# Designing a nanobody against an integration host factor-like protein

A leucine in a loop between two helices lay at the centre of the target site, where all three binding loops (CDRs) of the starting nanobody met. The target was an integration host factor-like helix-two turn-helix domain-containing protein from Micrococcaceae. All structures and outcomes here were computed, and none was confirmed by experiment.

Target sequence: MALRELTQTERDTARQKALAARAERAEVKKGFGAGTLSFQQVLAAADSSEAVARLKTLELLESLPGVGRVTATRILEELHVSINRRLGGLGVKQRRALVARLAELG

Starting nanobody: EVQLVESGGGLVQPGRSLTLSCAASGFTISGIFMGWYRQAPGKQRELVAAIYGTVPIYADSVKGRFTISRDNAKNSIYLQMNSLRPEDTALYYCAAEKASIVTVTAYWGQGTQVTVSS

This is the structural model for those sequences.
Amino acid sequence: MALRELTQTERDTARQKALAARAERAEVKKGFGAGTLSFQQVLAAADSSEAVARLKTLELLESLPGVGRVTATRILEELHVSINRRLGGLGVKQRRALVARLAELG
Amino acid sequence: EVQLVESGGGLVQPGRSLTLSCAASGFTISGIFMGWYRQAPGKQRELVAAIYGTVPIYADSVKGRFTISRDNAKNSIYLQMNSLRPEDTALYYCAAEKASIVTVTAYWGQGTQVTVSS
């Protein structure tokens, strides 16, 4: 136990938070891909949840039927959004541009 | 037919707590983005809290004070409001929000009044 800096309770808590964060991101991606969660609702979740804020925009776009890596990358390039940009890092103008662009996918 | 019925509002003193309930009928709330909104006189309706699956959403003004929850078995959502302030005074509405990629259509309840005053 000499090298351990955390108690068993602390390690269990950290693991549960990581699992919860991963579950939140998966739930949001699934809802967006299935059409039960809009982009605006995803952004609202990102503003309230660090787990969702850390979701990459590229991964969210890839959840949509018919949108693979190439199409998702092209969309982000058109809008001058880094392919590594997480949802929490999207500015107001970028959010608005994504809403408009996603409306075209229809 | 789709209905949302809010309850639990009332007059309370600052610092006190209230629990709002919203019972849904005509649809199952599972898998639906459900929200609490409020509208004070002369102001626009604003989101207070929402829940999608296990993912809660809170307005900055209520974080740490309000907690949203859902009970799928009772087909209901709840808003636990602690440390109430006069600026929380508003008509509170429950909403069920159907989505597409970039649009949302909301079904609204009638609202329940919350008044925080000495």

Numbering is sequential along each chain rather than by an antibody scheme, which makes that leucine target Leu37. Each variant was made from the working design, the best so far, and compared with it.

1. Following the swap of tyrosine 52 to aspartate, the nanobody was predicted to bind far less tightly. In CDR2, Tyr52 had rested against target Gly31 and Leu37 and hydrogen-bonded to Thr36. The variant could not be placed reliably, but a short, charged side chain was probably a poor substitute for a ring covering that surface.

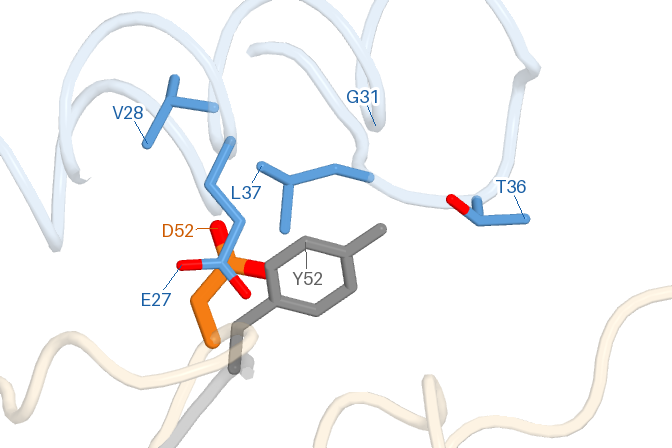
Tyrosine 52 (gray) to aspartate (orange), with the variant laid onto the earlier pose and target Glu27, Gly31, Thr36 and Leu37 in blue. Here and below, any dashes link polar atoms that lie close in one sampled model; the description keeps to bonds found in a majority of the models.

2. For tyrosine 52 to histidine, computed binding was far lower, and the binding arrangement was again uncertain. Histidine offered a ring and hydrogen-bonding groups, but may have been too short and polar to cover target Gly31 and Leu37 while reaching Thr36.

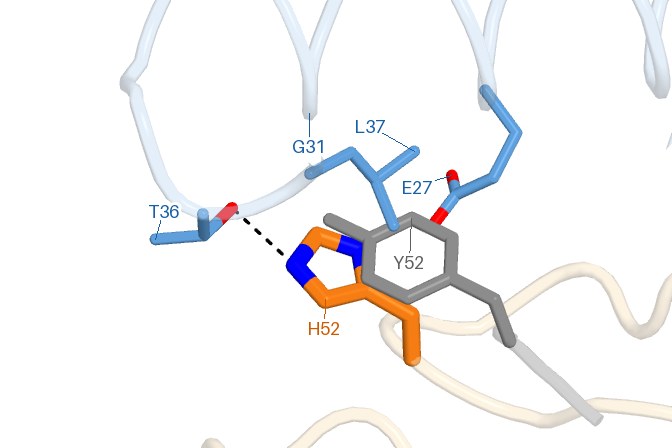
Tyrosine 52 to histidine, beside target Glu27, Gly31, Thr36 and Leu37.

3. The binder bearing valine 102 to tryptophan was expected to stick far worse than the working design. In CDR3, Val102 had nestled against target Val99, Leu102 and Ala103, its backbone hydrogen-bonded to target Gln40. No dependable complex emerged with tryptophan, whose double ring was plausibly too bulky for the space against that helix.

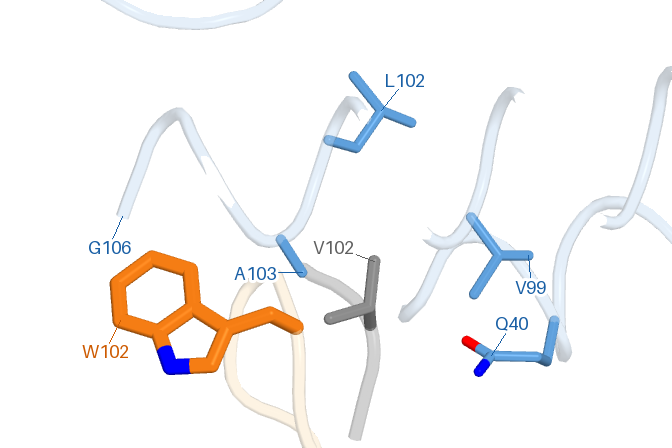
Valine 102 to tryptophan, near target Gln40, Val99, Leu102 and Ala103.

4. Changing proline 56 to leucine left predicted affinity higher, and the swap joined the working design. Either residue at this CDR2 position only grazed target Ser48, but binder Glu97 gained a hydrogen bond to target Gln41. Removing proline's backbone constraint may have let the binder settle differently, though the local contacts did not explain the gain.

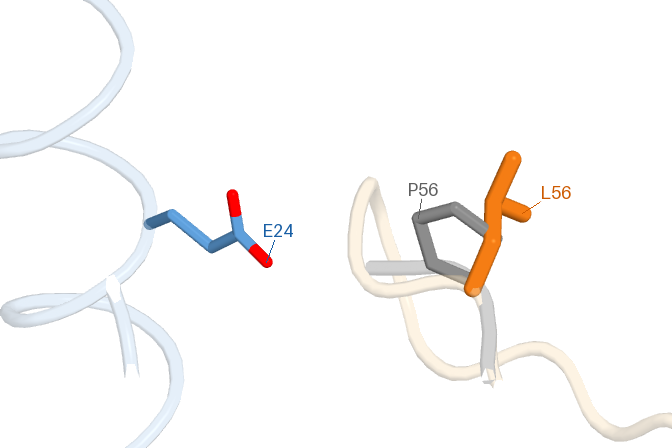
Proline 56 to leucine, with target Glu24.

5. Once alanine 99 was swapped to tyrosine, the nanobody became a far weaker binder in the prediction. The methyl group of Ala99, in CDR3, had fitted against target Leu37 and Ser38. The variant had no trustworthy placement, perhaps because a large ring could not fit so close to the target loop.

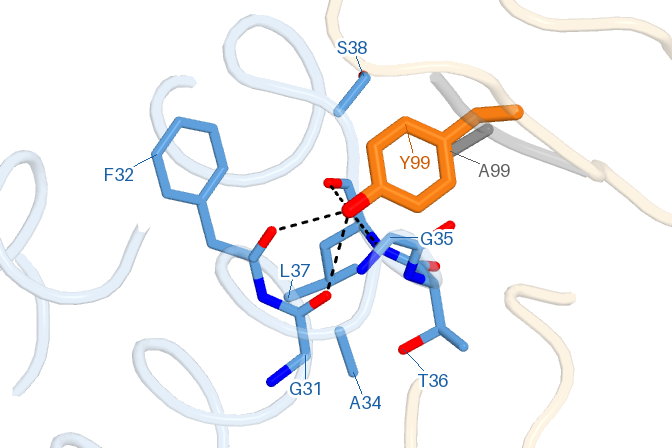
Alanine 99 to tyrosine, near target Phe32, Gly35, Thr36, Leu37 and Ser38.

6. After the swap of isoleucine 57 to threonine, the binder was expected to hold the target far less tightly. Both residues, in CDR2, lay against target Ala44, Ala45 and Ser48. Binder Val55 even gained contact with target Glu27 and Val28, and binder Lys63 with target Ser48. The smaller, more polar threonine probably covered the alanines less well, a difference that simply noting which residues touch would miss.

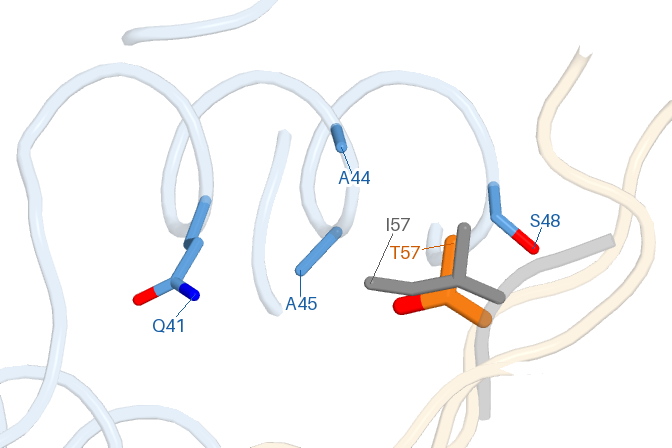
Isoleucine 57 to threonine, facing target Gln41, Ala44, Ala45 and Ser48.

7. For isoleucine 57 to tryptophan, modelled binding was far lower. Tryptophan still met target Ala44, Ala45 and Ser48, and binder Val55 again picked up target Glu27 and Val28. Since a larger hydrophobic residue also fared badly, the patch seemed to select for shape as well as nonpolar character.

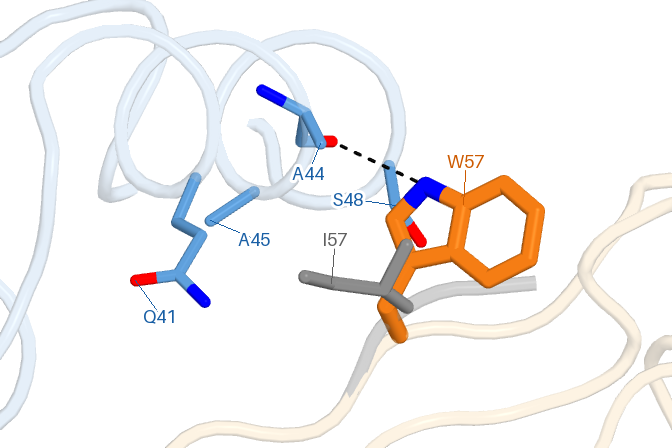
Isoleucine 57 to tryptophan, facing target Gln41, Ala44, Ala45 and Ser48.

8. The binder bearing tyrosine 58 to phenylalanine was predicted to stick about as well as the working design, which kept its tyrosine. This CDR2 residue hydrogen-bonded to target Ser48 through its backbone both before and after, which likely explained why the side-chain hydroxyl mattered little.

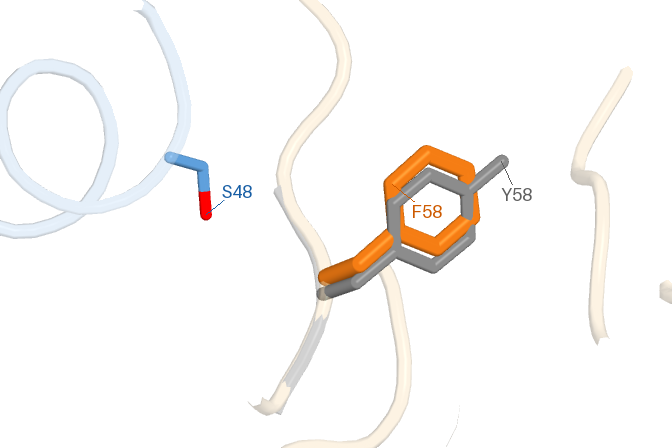
Tyrosine 58 to phenylalanine, beside target Ser48.

9. Swapping tyrosine 52 to phenylalanine left computed affinity lower. In the working design, Tyr52 touched target Thr36 and Leu37 and hydrogen-bonded to Thr36. Phenylalanine lay against target Gly31 and Leu37 without that bond. The loss was milder than with aspartate or histidine, suggesting that the six-membered ring did part of the work and the hydroxyl added to it.

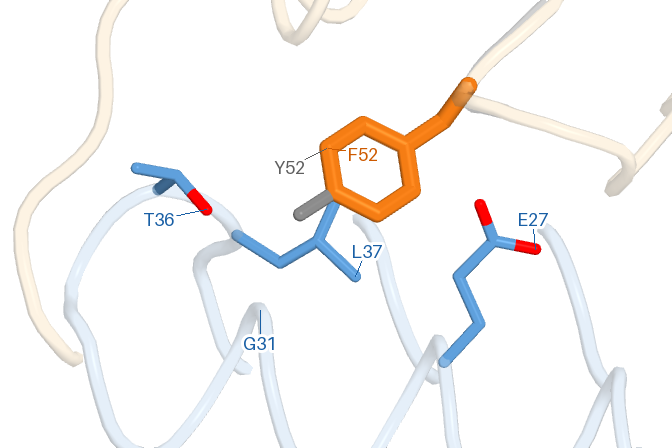
Tyrosine 52 to phenylalanine, with target Glu27, Gly31, Thr36 and Leu37.

10. Once phenylalanine 33 was changed to arginine, the design became a far weaker predicted binder. Phe33, in CDR1, had pressed against target Leu37 and Gln41. The variant's position on the target was unresolved, but a flexible, charged side chain was presumably ill suited to covering the nonpolar leucine.

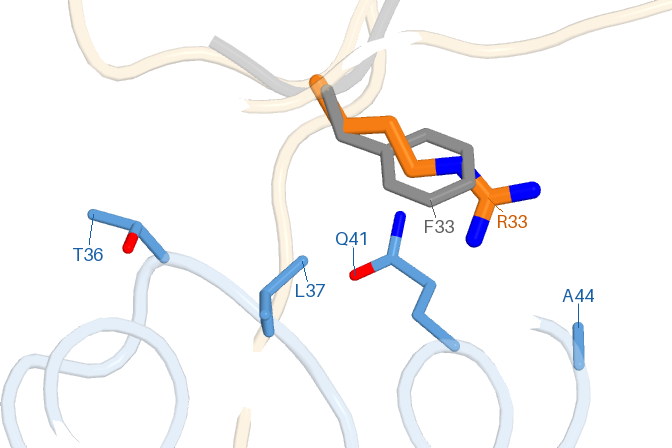
Phenylalanine 33 to arginine, near target Thr36, Leu37, Gln41 and Ala44.

11. Following the swap of valine 55 to phenylalanine, the nanobody was modelled as binding far less tightly. Val55, in CDR2, had leaned on target Glu24. The ring kept that contact and also reached target Ala45, Ser49 and Val52. These added contacts did not explain the loss, although fitting the ring may have strained the loop.

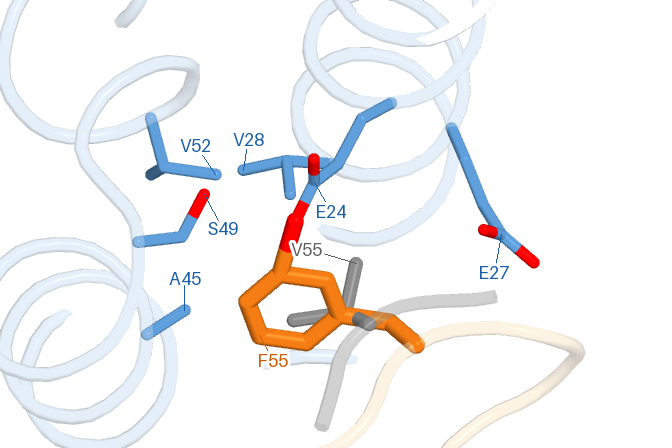
Valine 55 to phenylalanine, among target Glu24, Val28, Ala45, Ser49 and Val52.

12. For serine 100 to glycine, predicted binding was higher, and the swap was carried forward alongside Leu56. Both residues, in CDR3, merely brushed target Leu37 and Ser38, but neighbouring binder Ala99 gained contact with target Thr36. Glycine allows backbone angles that other residues resist, and may have helped the loop sit closer.

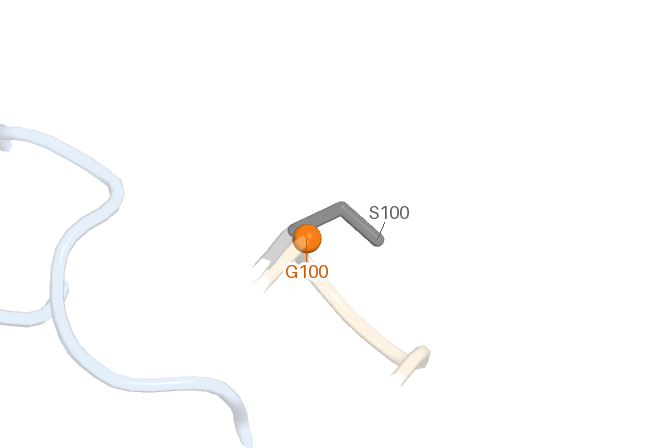
Serine 100 to glycine, with no target residue near enough to be drawn.

13. The binder bearing threonine 54 to serine was expected to stick about as well as the working design, and the swap was not kept. Either residue, in CDR2, hydrogen-bonded to target Glu27 through backbone and side chain. The shared hydroxyl seemed sufficient, with threonine's methyl group adding little.

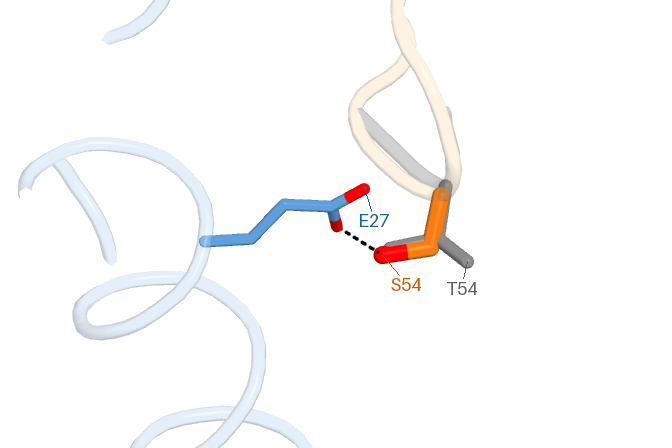
Threonine 54 to serine, beside target Glu27.

14. Changing tyrosine 52 to threonine left modelled affinity far lower. Tyrosine had spanned target Gly31, Thr36 and Leu37, whereas threonine touched only Leu37 and lost the hydrogen bond to Thr36. A hydroxyl apparently helped here only on a side chain long enough to deliver it.

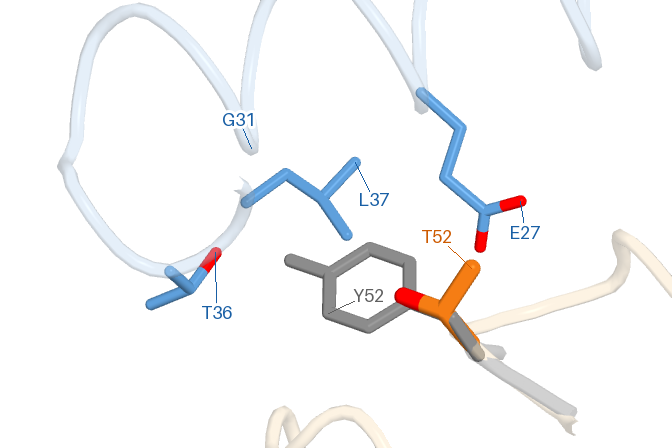
Tyrosine 52 to threonine, with target Glu27, Gly31, Thr36 and Leu37.

15. Once valine 104 was swapped to serine, the nanobody became a tighter binder in the prediction, and this variant became the working design. Val104, in CDR3, had rested on target Gln41, while serine only skimmed Ser38 and Gln41. Nearby, the backbone of binder Val102 gained a hydrogen bond to target Ser38, and its bond to target Gln40 became backbone to backbone. Binder Ile101 gained target Leu105 and lost Phe32. The benefit probably came from this resettling of the loop.

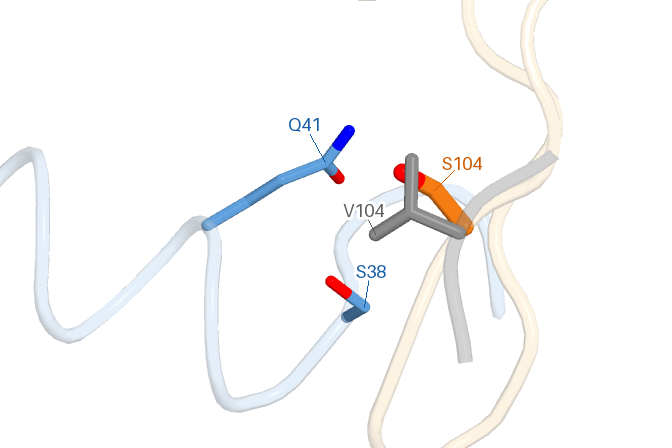
Valine 104 to serine, near target Ser38 and Gln41.

16. Following the swap of isoleucine 101 to leucine, the binder was predicted to bind more tightly, and the working design took up the change. In CDR3, Ile101 had touched target Leu105 and formed a backbone-to-backbone hydrogen bond with Phe39. Leucine preserved these and also reached target Phe32, Leu64 and Leu102. The isomers are equal in size, so branching farther from the backbone seemed to fit this hydrophobic pocket better.

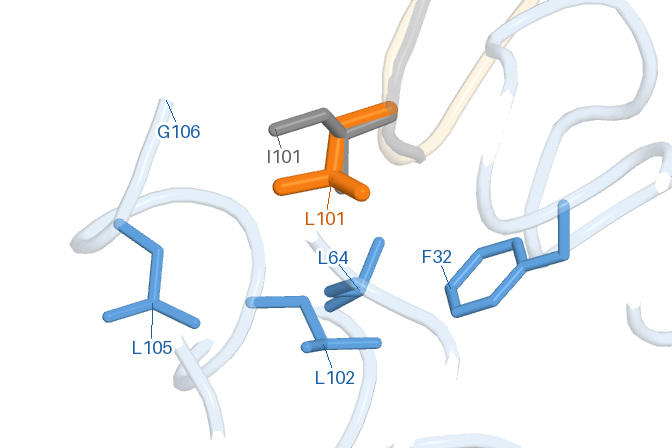
Isoleucine 101 to leucine, among target Phe32, Leu64, Leu102 and Leu105.

17. For isoleucine 57 to glutamine, computed binding was far lower. Glutamine stayed against target Ala44 and Ser48 but lost Ala45, and binder Tyr58 lost its backbone hydrogen bond to target Ser48. Together with the threonine and tryptophan variants, this pointed to a preference for a medium-sized nonpolar side chain.

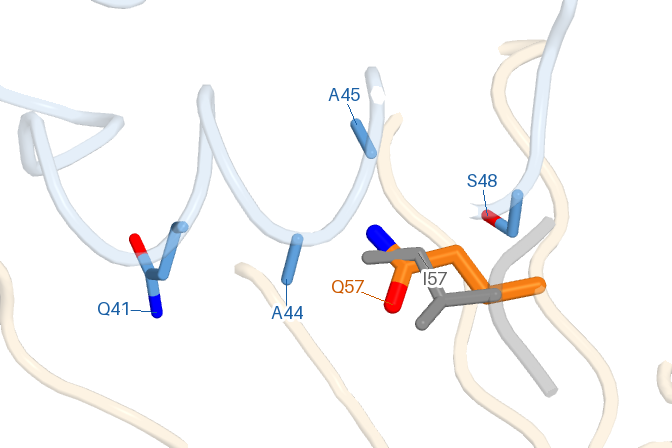
Isoleucine 57 to glutamine, facing target Gln41, Ala44, Ala45 and Ser48.

18. The binder bearing valine 55 to asparagine was predicted to stick far worse than the working design. Asparagine gave up valine's contact with target Glu24 to touch and hydrogen-bond with Glu27, while binder Tyr52 stopped packing against target Thr36. As with phenylalanine, replacing the compact valine may have disturbed how CDR2 sat, at a cost the new bond did not repay.

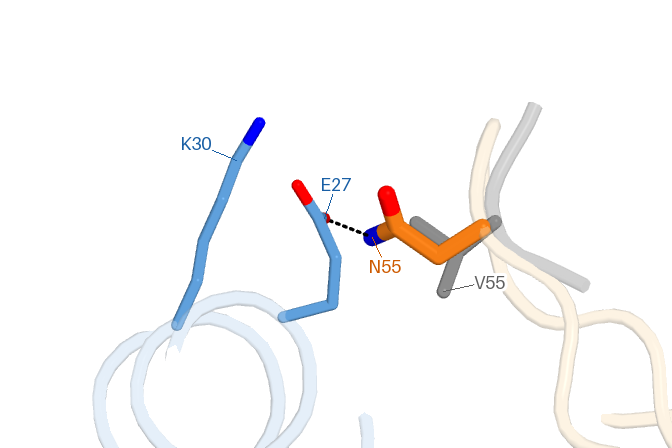
Valine 55 to asparagine, with the old binder laid onto the new pose, near target Glu27 and Lys30.

19. Swapping threonine 54 to serine, now in the working design containing Ser104 and Leu101, left expected affinity about where it was, and threonine stayed. The backbone and side-chain hydrogen bonds to target Glu27 again survived, so the changes in CDR3 had apparently not altered this position's tolerance.

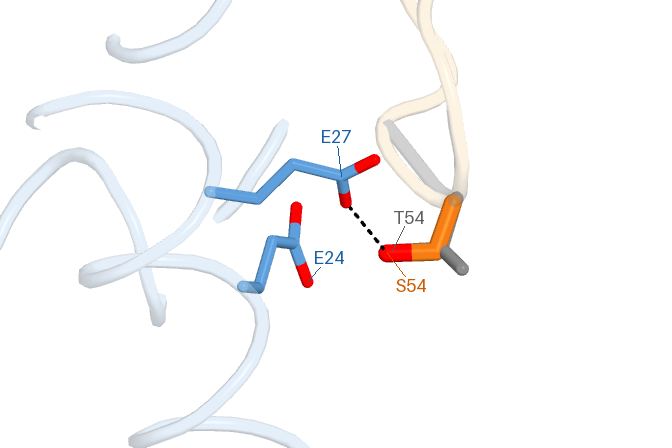
Threonine 54 to serine, with target Glu24 and Glu27.

The best design overall carried proline 56 to leucine, serine 100 to glycine, isoleucine 101 to leucine and valine 104 to serine. It was predicted to bind far better than the starting nanobody, and its interface was modelled with confidence.

Final nanobody: EVQLVESGGGLVQPGRSLTLSCAASGFTISGIFMGWYRQAPGKQRELVAAIYGTVLIYADSVKGRFTISRDNAKNSIYLQMNSLRPEDTALYYCAAEKAGLVTSTAYWGQGTQVTVSS

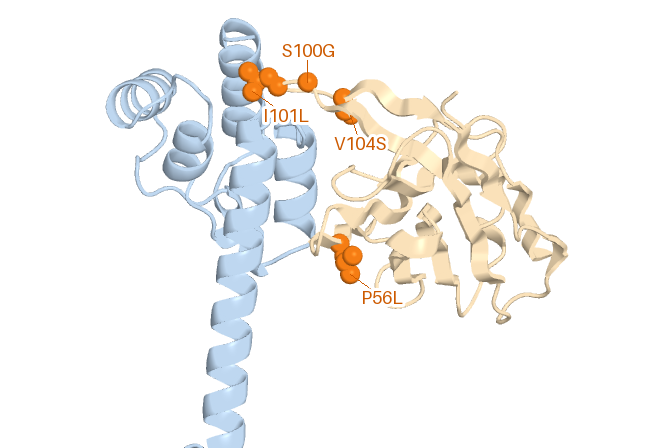
The whole final complex, with the target pale blue, the binder pale orange and side chains that differ from the start as orange spheres.

Against this target, the predictions favored aromatic cover for target Leu37, supplied by binder Phe33 and Tyr52, with the tyrosine also hydrogen-bonding to target Thr36. They favored closely fitted aliphatic residues around that centre: binder Val55 on target Glu24, binder Ile57 on target Ala44 and Ala45, and binder Ala99 against the target loop. Binder Leu101 suited the pocket of target Phe32, Leu64, Leu102 and Leu105, with binder Val102 on the adjoining helix.

The favored polar contacts were a small hydroxyl residue at binder position 54 for target Glu27, binder Glu97 for target Gln41, and backbone hydrogen bonds from binder positions 58, 101 and 102. At the margins, binder Leu56, Gly100 and Ser104 were preferred despite making little contact themselves, probably because they helped seat the loops. The predictions argued against bulky rings at binder positions 55, 57, 99 and 102, against polar or charged replacements at 33, 55 and 57, and against every substitute tried for Tyr52.